# Substitutions in an antibody Fv modeled against a Gemmiger winged helix-turn-helix protein

The starting design is an antibody Fv that settles into no reliable position on its target, a winged helix-turn-helix domain-containing protein from Gemmiger (possibly one domain of it). All structures and binding effects are computed, and none has been tested experimentally.

Target: MTTTEYQLFITLLDHSGHICSRNFLLASAWHITVPIQTRTVDVHIAKLRKKLDLGPDDLKTVMGRGYALSG

Starting design: VH: QVQLQESGGGLVNLGGSMTLSCVASGFLFRFADMSWVRQTPEKTLELVAAIRWEDGSIYYPDTLKGRVTISRDNAKKTLYLQMSSLNFEDTALYYCAREMHDGKGMNYWGQGTTVTVSS VL: DIELTQSPPSLPVSLGDQVSISCRSSQSFVDSNGDTLLHWYLQKPGQSPKLVIYKVSNRYSGVPDRFSGSGSGTDFTLKISRVAAEDLGLYFCSQSLGGRVTFGSGTKLEIK

Computed backbone of the complex, before any changes:
Amino acid sequence: MTTTEYQLFITLLDHSGHICSRNFLLASAWHITVPIQTRTVDVHIAKLRKKLDLGPDDLKTVMGRGYALSG
Amino acid sequence: QVQLQESGGGLVNLGGSMTLSCVASGFLFRFADMSWVRQTPEKTLELVAAIRWEDGSIYYPDTLKGRVTISRDNAKKTLYLQMSSLNFEDTALYYCAREMHDGKGMNYWGQGTTVTVSS
Amino acid sequence: DIELTQSPPSLPVSLGDQVSISCRSSQSFVDSNGDTLLHWYLQKPGQSPKLVIYKVSNRYSGVPDRFSGSGSGTDFTLKISRVAAEDLGLYFCSQSLGGRVTFGSGTKLEIK
């Protein structure tokens, strides 16, 4: 995992069971604190799913709200 | 729905041994840093043992080294604490805890299991 | 190891009061990222501890904004503006530098 992928993953892990918005994840892992529209989070979520072999029930997309990591 | 459930406590004789278990659910256990923390009858909190998920590194306080062992079974989502040479000072409520990464504190605690050392 | 001294050991209050709890460390403990890993927990009667504040001033998820943390160096403070009944219990500060976690002695917040 890259440094950014690691920071994204630990942010999701530390908030297990909670929906993390794209803006929250941008701030936490990329230090981007202004609202922007970008596919950067979505691309990195896809990388995490593949590299860590996470299924849809492990790392969920919550339409219109963000992402959640569960067990 | 994060849950941590400790078990294995009870009455144990001075000098005896005991193994505690903690079953986890609601998070990816294999990627979690885990610890055991005990609360004495005086309500003092003490770290007993910690284990990191990434490199498997383990920490014990100097006062407990040599008589406690932390281990994990990721397949069973279970954390263990083995204690030996038990003394009256080991009487406490033992909590299983999940630590946030980079030392950001223990965000989930179980209900605890009581160990009572008697003669 | 880093010792944490809390004061006061007991803090009687009326609901609605503003209160402060002090935690003092035996030495400074800044990690390699420049972070001070000082945390606050609340243990309500009959419950396990719950995280309130992490890294000095960050409120944990679900913690009301009447809780705030501050401090630097060796002196840290937890403030509760307008104490509510659900805020009563035993408060601990804790540090986690290098995984060598230690806890303060506790402050009991209770009704006068």

Numbering runs sequentially along each chain, and antibody residues are marked VH or VL.

## VH E54K/N107T

The first mutant reverses the charge of VH E54 in CDR-H2 and replaces VH N107 in CDR-H3. Neither has assignable contacts. For this binder, the pair is predicted to hinder binding. The placement stays uncertain, leaving no contacts to explain the decline.

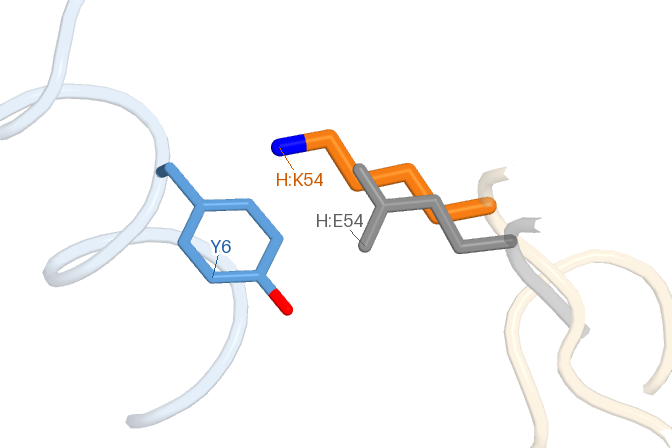
VH E54K near target Y6, with the old side chain gray, the new one orange and target residues blue. The close-ups each come from a single predicted structure, whose polar contacts are dashed; the text counts only contacts that most of the models share.

## VH F31L/M100N

This mutant removes the ring of VH F31 in CDR-H1 and makes VH M100 in CDR-H3 polar, both without known partners. Predicted binding is impaired. Losing hydrophobic surface may matter, but the model is too uncertain to show it.

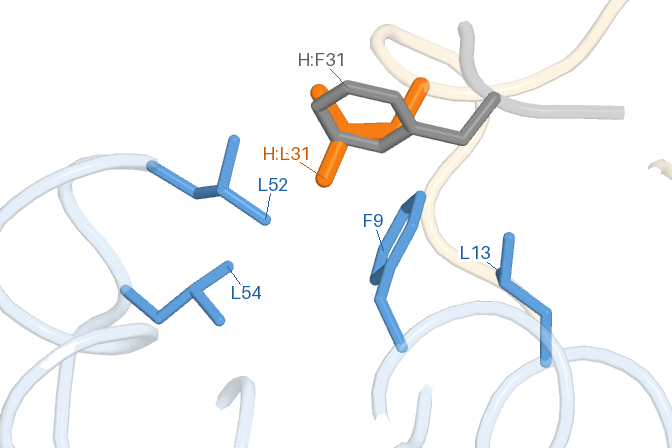
VH F31L with target F9, L13, L52 and L54.

## VH R30W/F31I and VL S61Q

VH R30 and F31 lie in CDR-H1 and VL S61 in CDR-L2, all with undefined contacts. The computed call on these substitutions is unfavorable. No dependable binding mode emerges, and their effects cannot be separated.

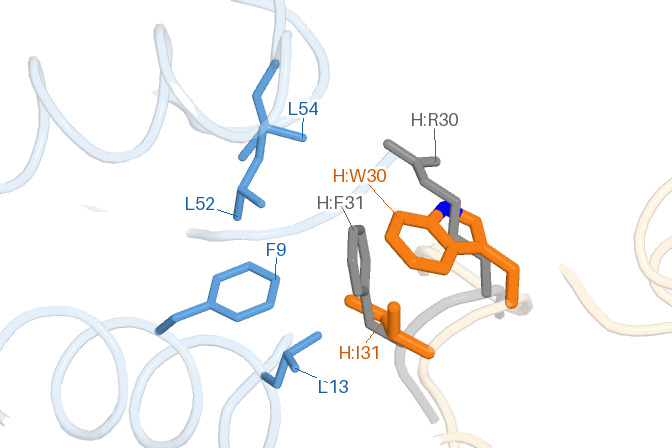
VH R30W and F31I with target F9, L13, L52 and L54.

## VH G26L/R98I and VL Y60G

Aliphatic side chains replace VH G26 in CDR-H1 and VH R98 in CDR-H3, while VL Y60 in CDR-L2 loses its ring. None has an established partner. The mutant is predicted to be affinity-lowering. It too lacks a reliable position, so the cause is unresolved.

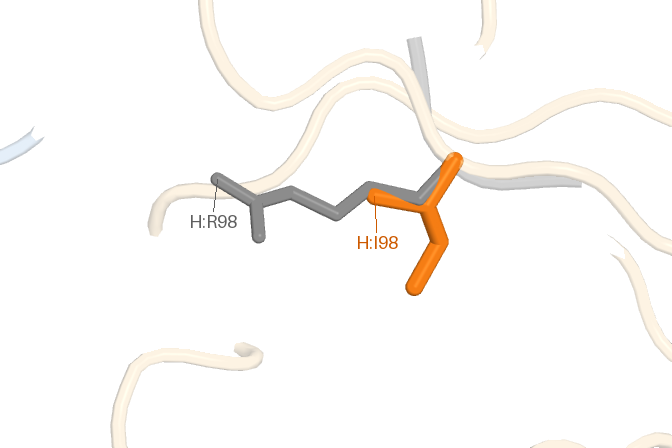
VH R98I, with the old binder laid onto the new pose and no target residue close enough to draw.

## VH F27G/L28S/Y108W

VH F27 and L28 in CDR-H1 shrink, and VH Y108 in CDR-H3 grows. Their original contacts are unknown. For this binder, the combination is predicted to be roughly binding-neutral. Its placement remains unsettled, and it is not kept.

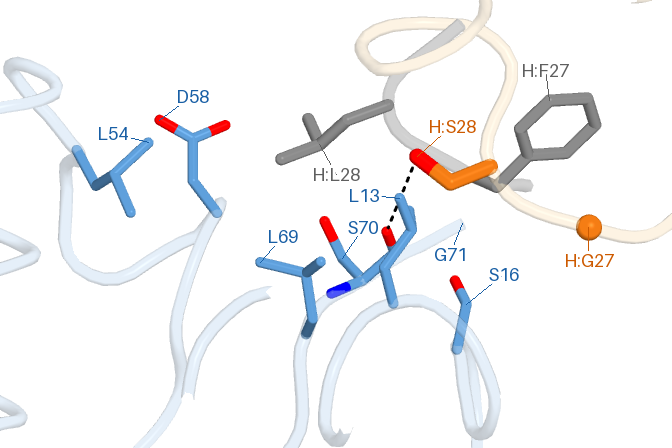
VH F27G and L28S with target L13, S16, L54, D58 and L69 to G71.

## VH Y108W

The substitution at VH Y108, still without a defined partner, is now made alone. Modeled binding is essentially preserved. The tryptophan finds no consistent contact with the target, which may be why the larger ring adds nothing. The starting design remains the best design so far.

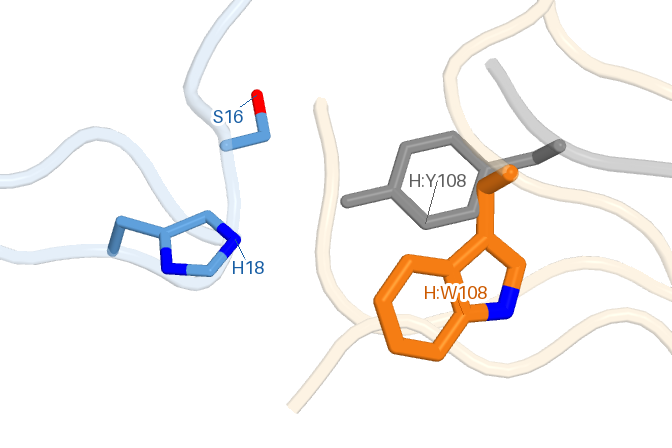
VH Y108W with target S16 and H18.

## VL Y60F/S61I

Both substitutions remove a hydroxyl from CDR-L2, where neither original residue has assignable contacts. The computed call is favorable, and the mutant becomes the best design so far.

The Fv now has a defined position. VL I61 rests against target H15 and H18, at a helix end and in the following loop, while VL F60 grazes target D14. Histidine rings offer flat faces for nonpolar packing, which plausibly suits isoleucine better than serine, although neither substitution is tested alone.

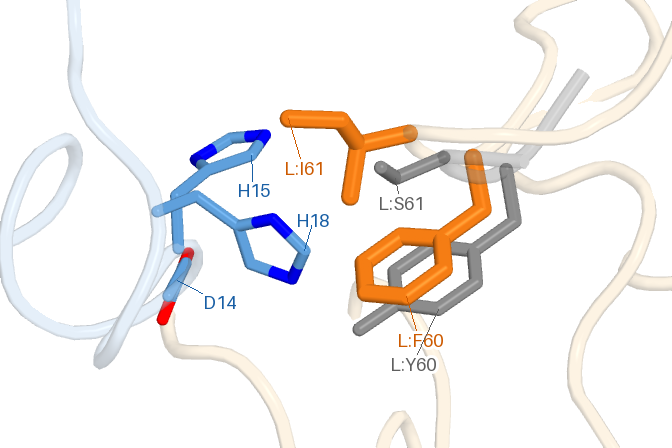
VL Y60F and S61I with target D14, H15 and H18.

## VH F31Y

In the newly placed Fv, VH F31 lies against F9 and L13 on a target helix. Tyrosine adds a hydroxyl to its ring. The mutant is predicted to be affinity-enhancing and is carried forward.

VH Y31 keeps the same partners, and VH L28 now also reaches target L13. No hydrogen bond appears for the hydroxyl, so the gain may reflect a better fit of CDR-H1 on this hydrophobic patch.

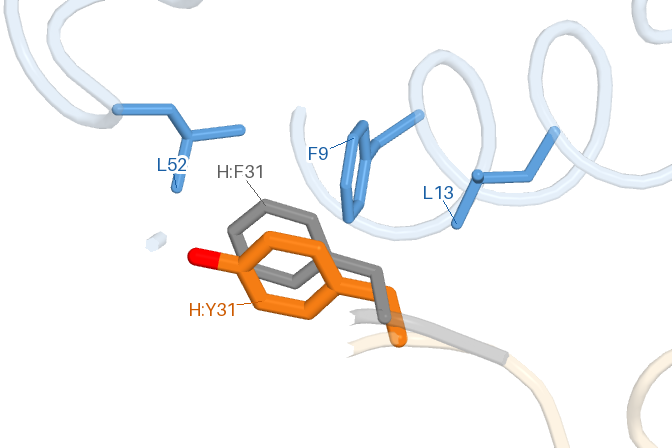
VH F31Y with target F9, L13 and L52.

## VH F27G/R98H

VH F27 only brushes target S16, S70 and G71. VH R98 forms a salt bridge with target D14 and hydrogen bonds to target S16 and the L13 backbone. For this binder, replacing both is predicted to hinder binding severely.

The defined placement is lost. Shorter, mostly neutral histidine probably cannot reproduce the arginine's interactions, but glycine may also loosen CDR-H1.

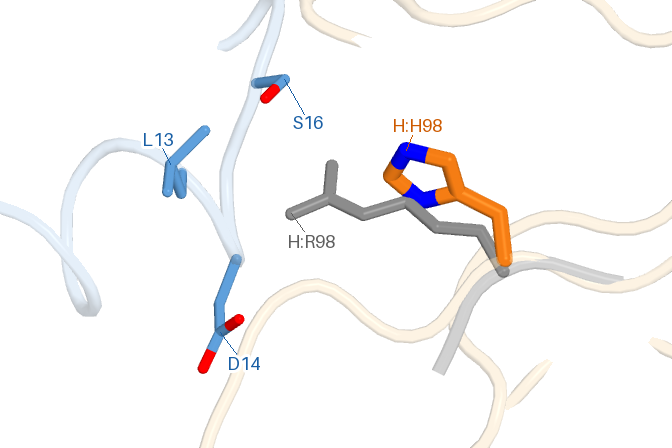
VH R98H with target L13, D14 and S16, the mutant laid onto the earlier design's pose.

## VH Y31T/N107I/Y108G

VH Y31 covers target F9 and L13, while VH N107 and Y108 hydrogen-bond to the backbone of target D14 and S16, respectively. With all three replaced, predicted binding is greatly impaired.

The Fv no longer docks reliably. Threonine offers less packing surface, and isoleucine and glycine lack hydrogen-bonding side chains, so several anchors probably weaken together.

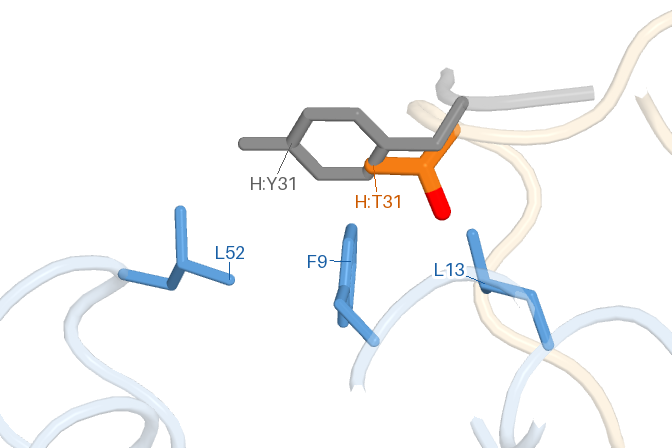
VH Y31T with target F9, L13 and L52.

## VH R98S/K104Y

VH R98 and K104, both in CDR-H3, form salt bridges with target D14, and the arginine also bonds to target L13 and S16. The computed call on replacing them is strongly unfavorable.

Again the placement becomes uncertain. Removing both positive partners of the aspartate at once is a plausible cause, though the individual costs are unknown.

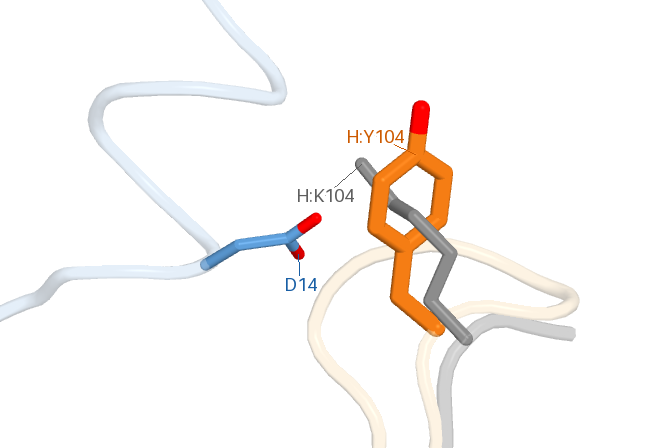
VH K104Y with target D14, the mutant laid onto the earlier design's pose.

## VH E54D/D102E

Both substitutions keep a negative charge and change its reach. VH E54 has no persistent target contact, and VH D102 in CDR-H3 just meets target I10. The mutant is predicted to be affinity-enhancing and becomes the best design so far.

VH E102 hydrogen-bonds to target Q7 and lies against target I10, while VH D54 stays unengaged and VH L28 loses target L13. The glutamate's extra methylene is a likely, but not isolated, source of the gain.

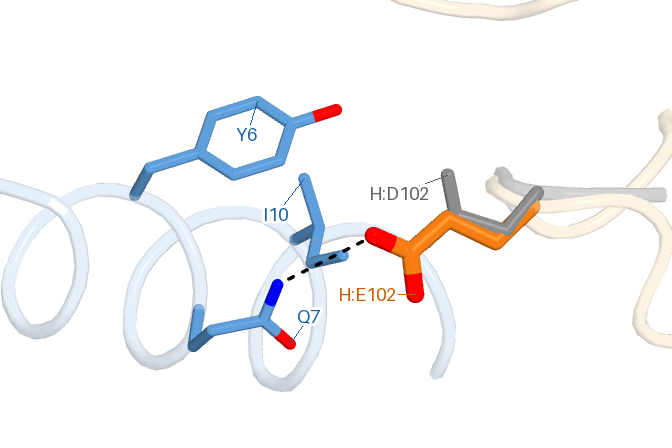
VH D102E with target Y6, Q7 and I10.

## VH F27V/A32W/W53F

VH F27 skims target S16, S70 and G71. Neither VH A32 in CDR-H1 nor VH W53 in CDR-H2 engages the target consistently. For this binder, the three substitutions are predicted to help binding, and they are retained.

VH W32 packs against target L13 and G71 and hydrogen-bonds to the G71 backbone. VH L28 regains target L13, while VH V27 and F53 make only glancing contacts, with target S70/G71 and Y6, respectively. The large indole probably fills space that alanine cannot, although the other substitutions may contribute.

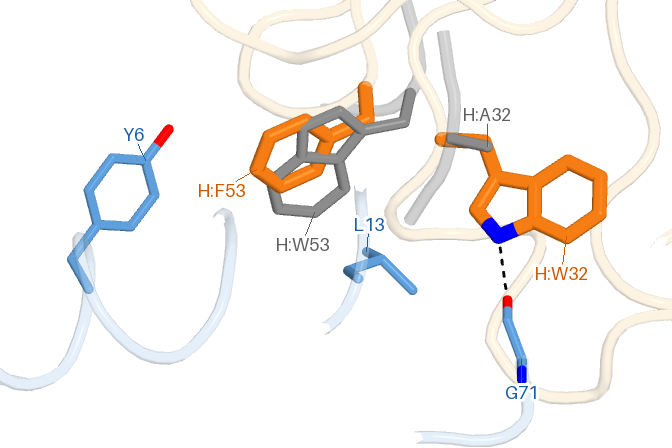
VH A32W and W53F with target Y6, L13 and G71.

## VH I58T/R98L/G105A

VH I58 in CDR-H2 and VH G105 in CDR-H3 have no lasting target contacts. VH R98 now lies against target L13 and hydrogen-bonds to its backbone and to target S16, but no longer pairs with target D14. Predicted binding is improved, and this mutant becomes the best design so far.

None of the new residues contacts the target consistently, but CDR-H1 shifts. VH L28 trades target L13 and G71 for F9, VH Y31 gains target L13, and VH W32 gains target D14 while losing its bond to G71. The benefit may therefore be indirect. The arginine is dispensable here, so the earlier declines involving it may depend on the replacement, the accompanying substitutions or the surrounding interface.

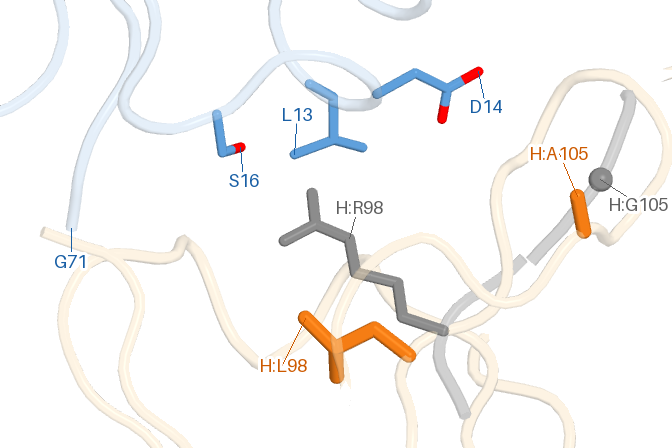
VH R98L and G105A with target L13, D14, S16 and G71.

## VH V27H/H101N and VL I61Y

VH V27 lightly touches target S16, S70 and G71. VH H101 in CDR-H3 packs against target I10 and L13 and bonds to target D14 through both backbone and side chain. VL I61 rests on target H15 and H18. The computed call on this combination is strongly unfavorable, and it is discarded.

VH N101 keeps the hydrogen bonds but loses target L13, and VL Y61 loses target H15. VH W32 leaves target D14, and framework VH K77 loses its bond to the target G71 backbone. In exchange, VH H27 meets target D58 and forms a backbone hydrogen bond with G71, and VH Y108 bonds to target H18. These peripheral gains apparently cannot offset the lost central packing.

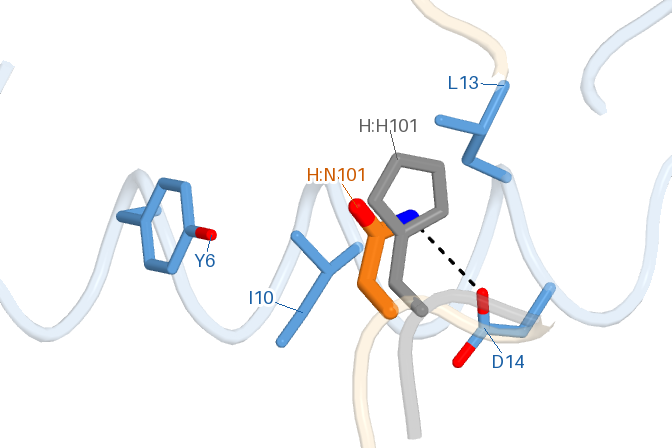
VH H101N with target Y6, I10, L13 and D14.

## What the target favors in a binder

The best design overall carries VH F27V/F31Y/A32W/W53F/E54D/I58T/R98L/D102E/G105A and VL Y60F/S61I. It is predicted to bind far better than the starting design, with moderate confidence in the modeled interface.

Final design: VH: QVQLQESGGGLVNLGGSMTLSCVASGVLFRYWDMSWVRQTPEKTLELVAAIRFDDGSTYYPDTLKGRVTISRDNAKKTLYLQMSSLNFEDTALYYCALEMHEGKAMNYWGQGTTVTVSS VL: DIELTQSPPSLPVSLGDQVSISCRSSQSFVDSNGDTLLHWYLQKPGQSPKLVIYKVSNRFIGVPDRFSGSGSGTDFTLKISRVAAEDLGLYFCSQSLGGRVTFGSGTKLEIK

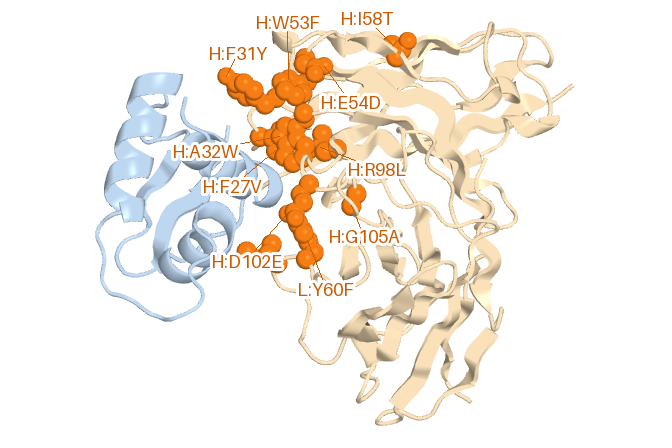
The final complex, with the target pale blue, the binder pale orange and side chains that differ from the start as orange spheres.

The predictions favor bulky hydrophobic and aromatic side chains over target F9, I10 and L13, supplied by VH L28, Y31, W32 and H101. They also favor nonpolar residues at VL 60 and 61 against the target's histidines, with VL F60 on H15 and VL I61 on both H15 and H18.

Between these patches, target D14 and S16 call for hydrogen-bond partners. VH H101 and the VH E102 backbone bond to D14, while VH N107 and Y108 bond to the backbone of D14 and S16. VH M100 packs against target D14, and framework VH V2 and K77 reach target S16 and G71 at the margins. The negative charge of VH E102 ends up near target D14, a possible remaining liability.

The models argue against removing both positive charges at VH 98 and 104 together, stripping the ring at VH 31 along with the polar groups at VH 107 and 108, or trading central packing for peripheral hydrogen bonds. Only VH F31Y is shown to improve predicted binding on its own, so the other preferences are inferred from combined substitutions and modeled contacts.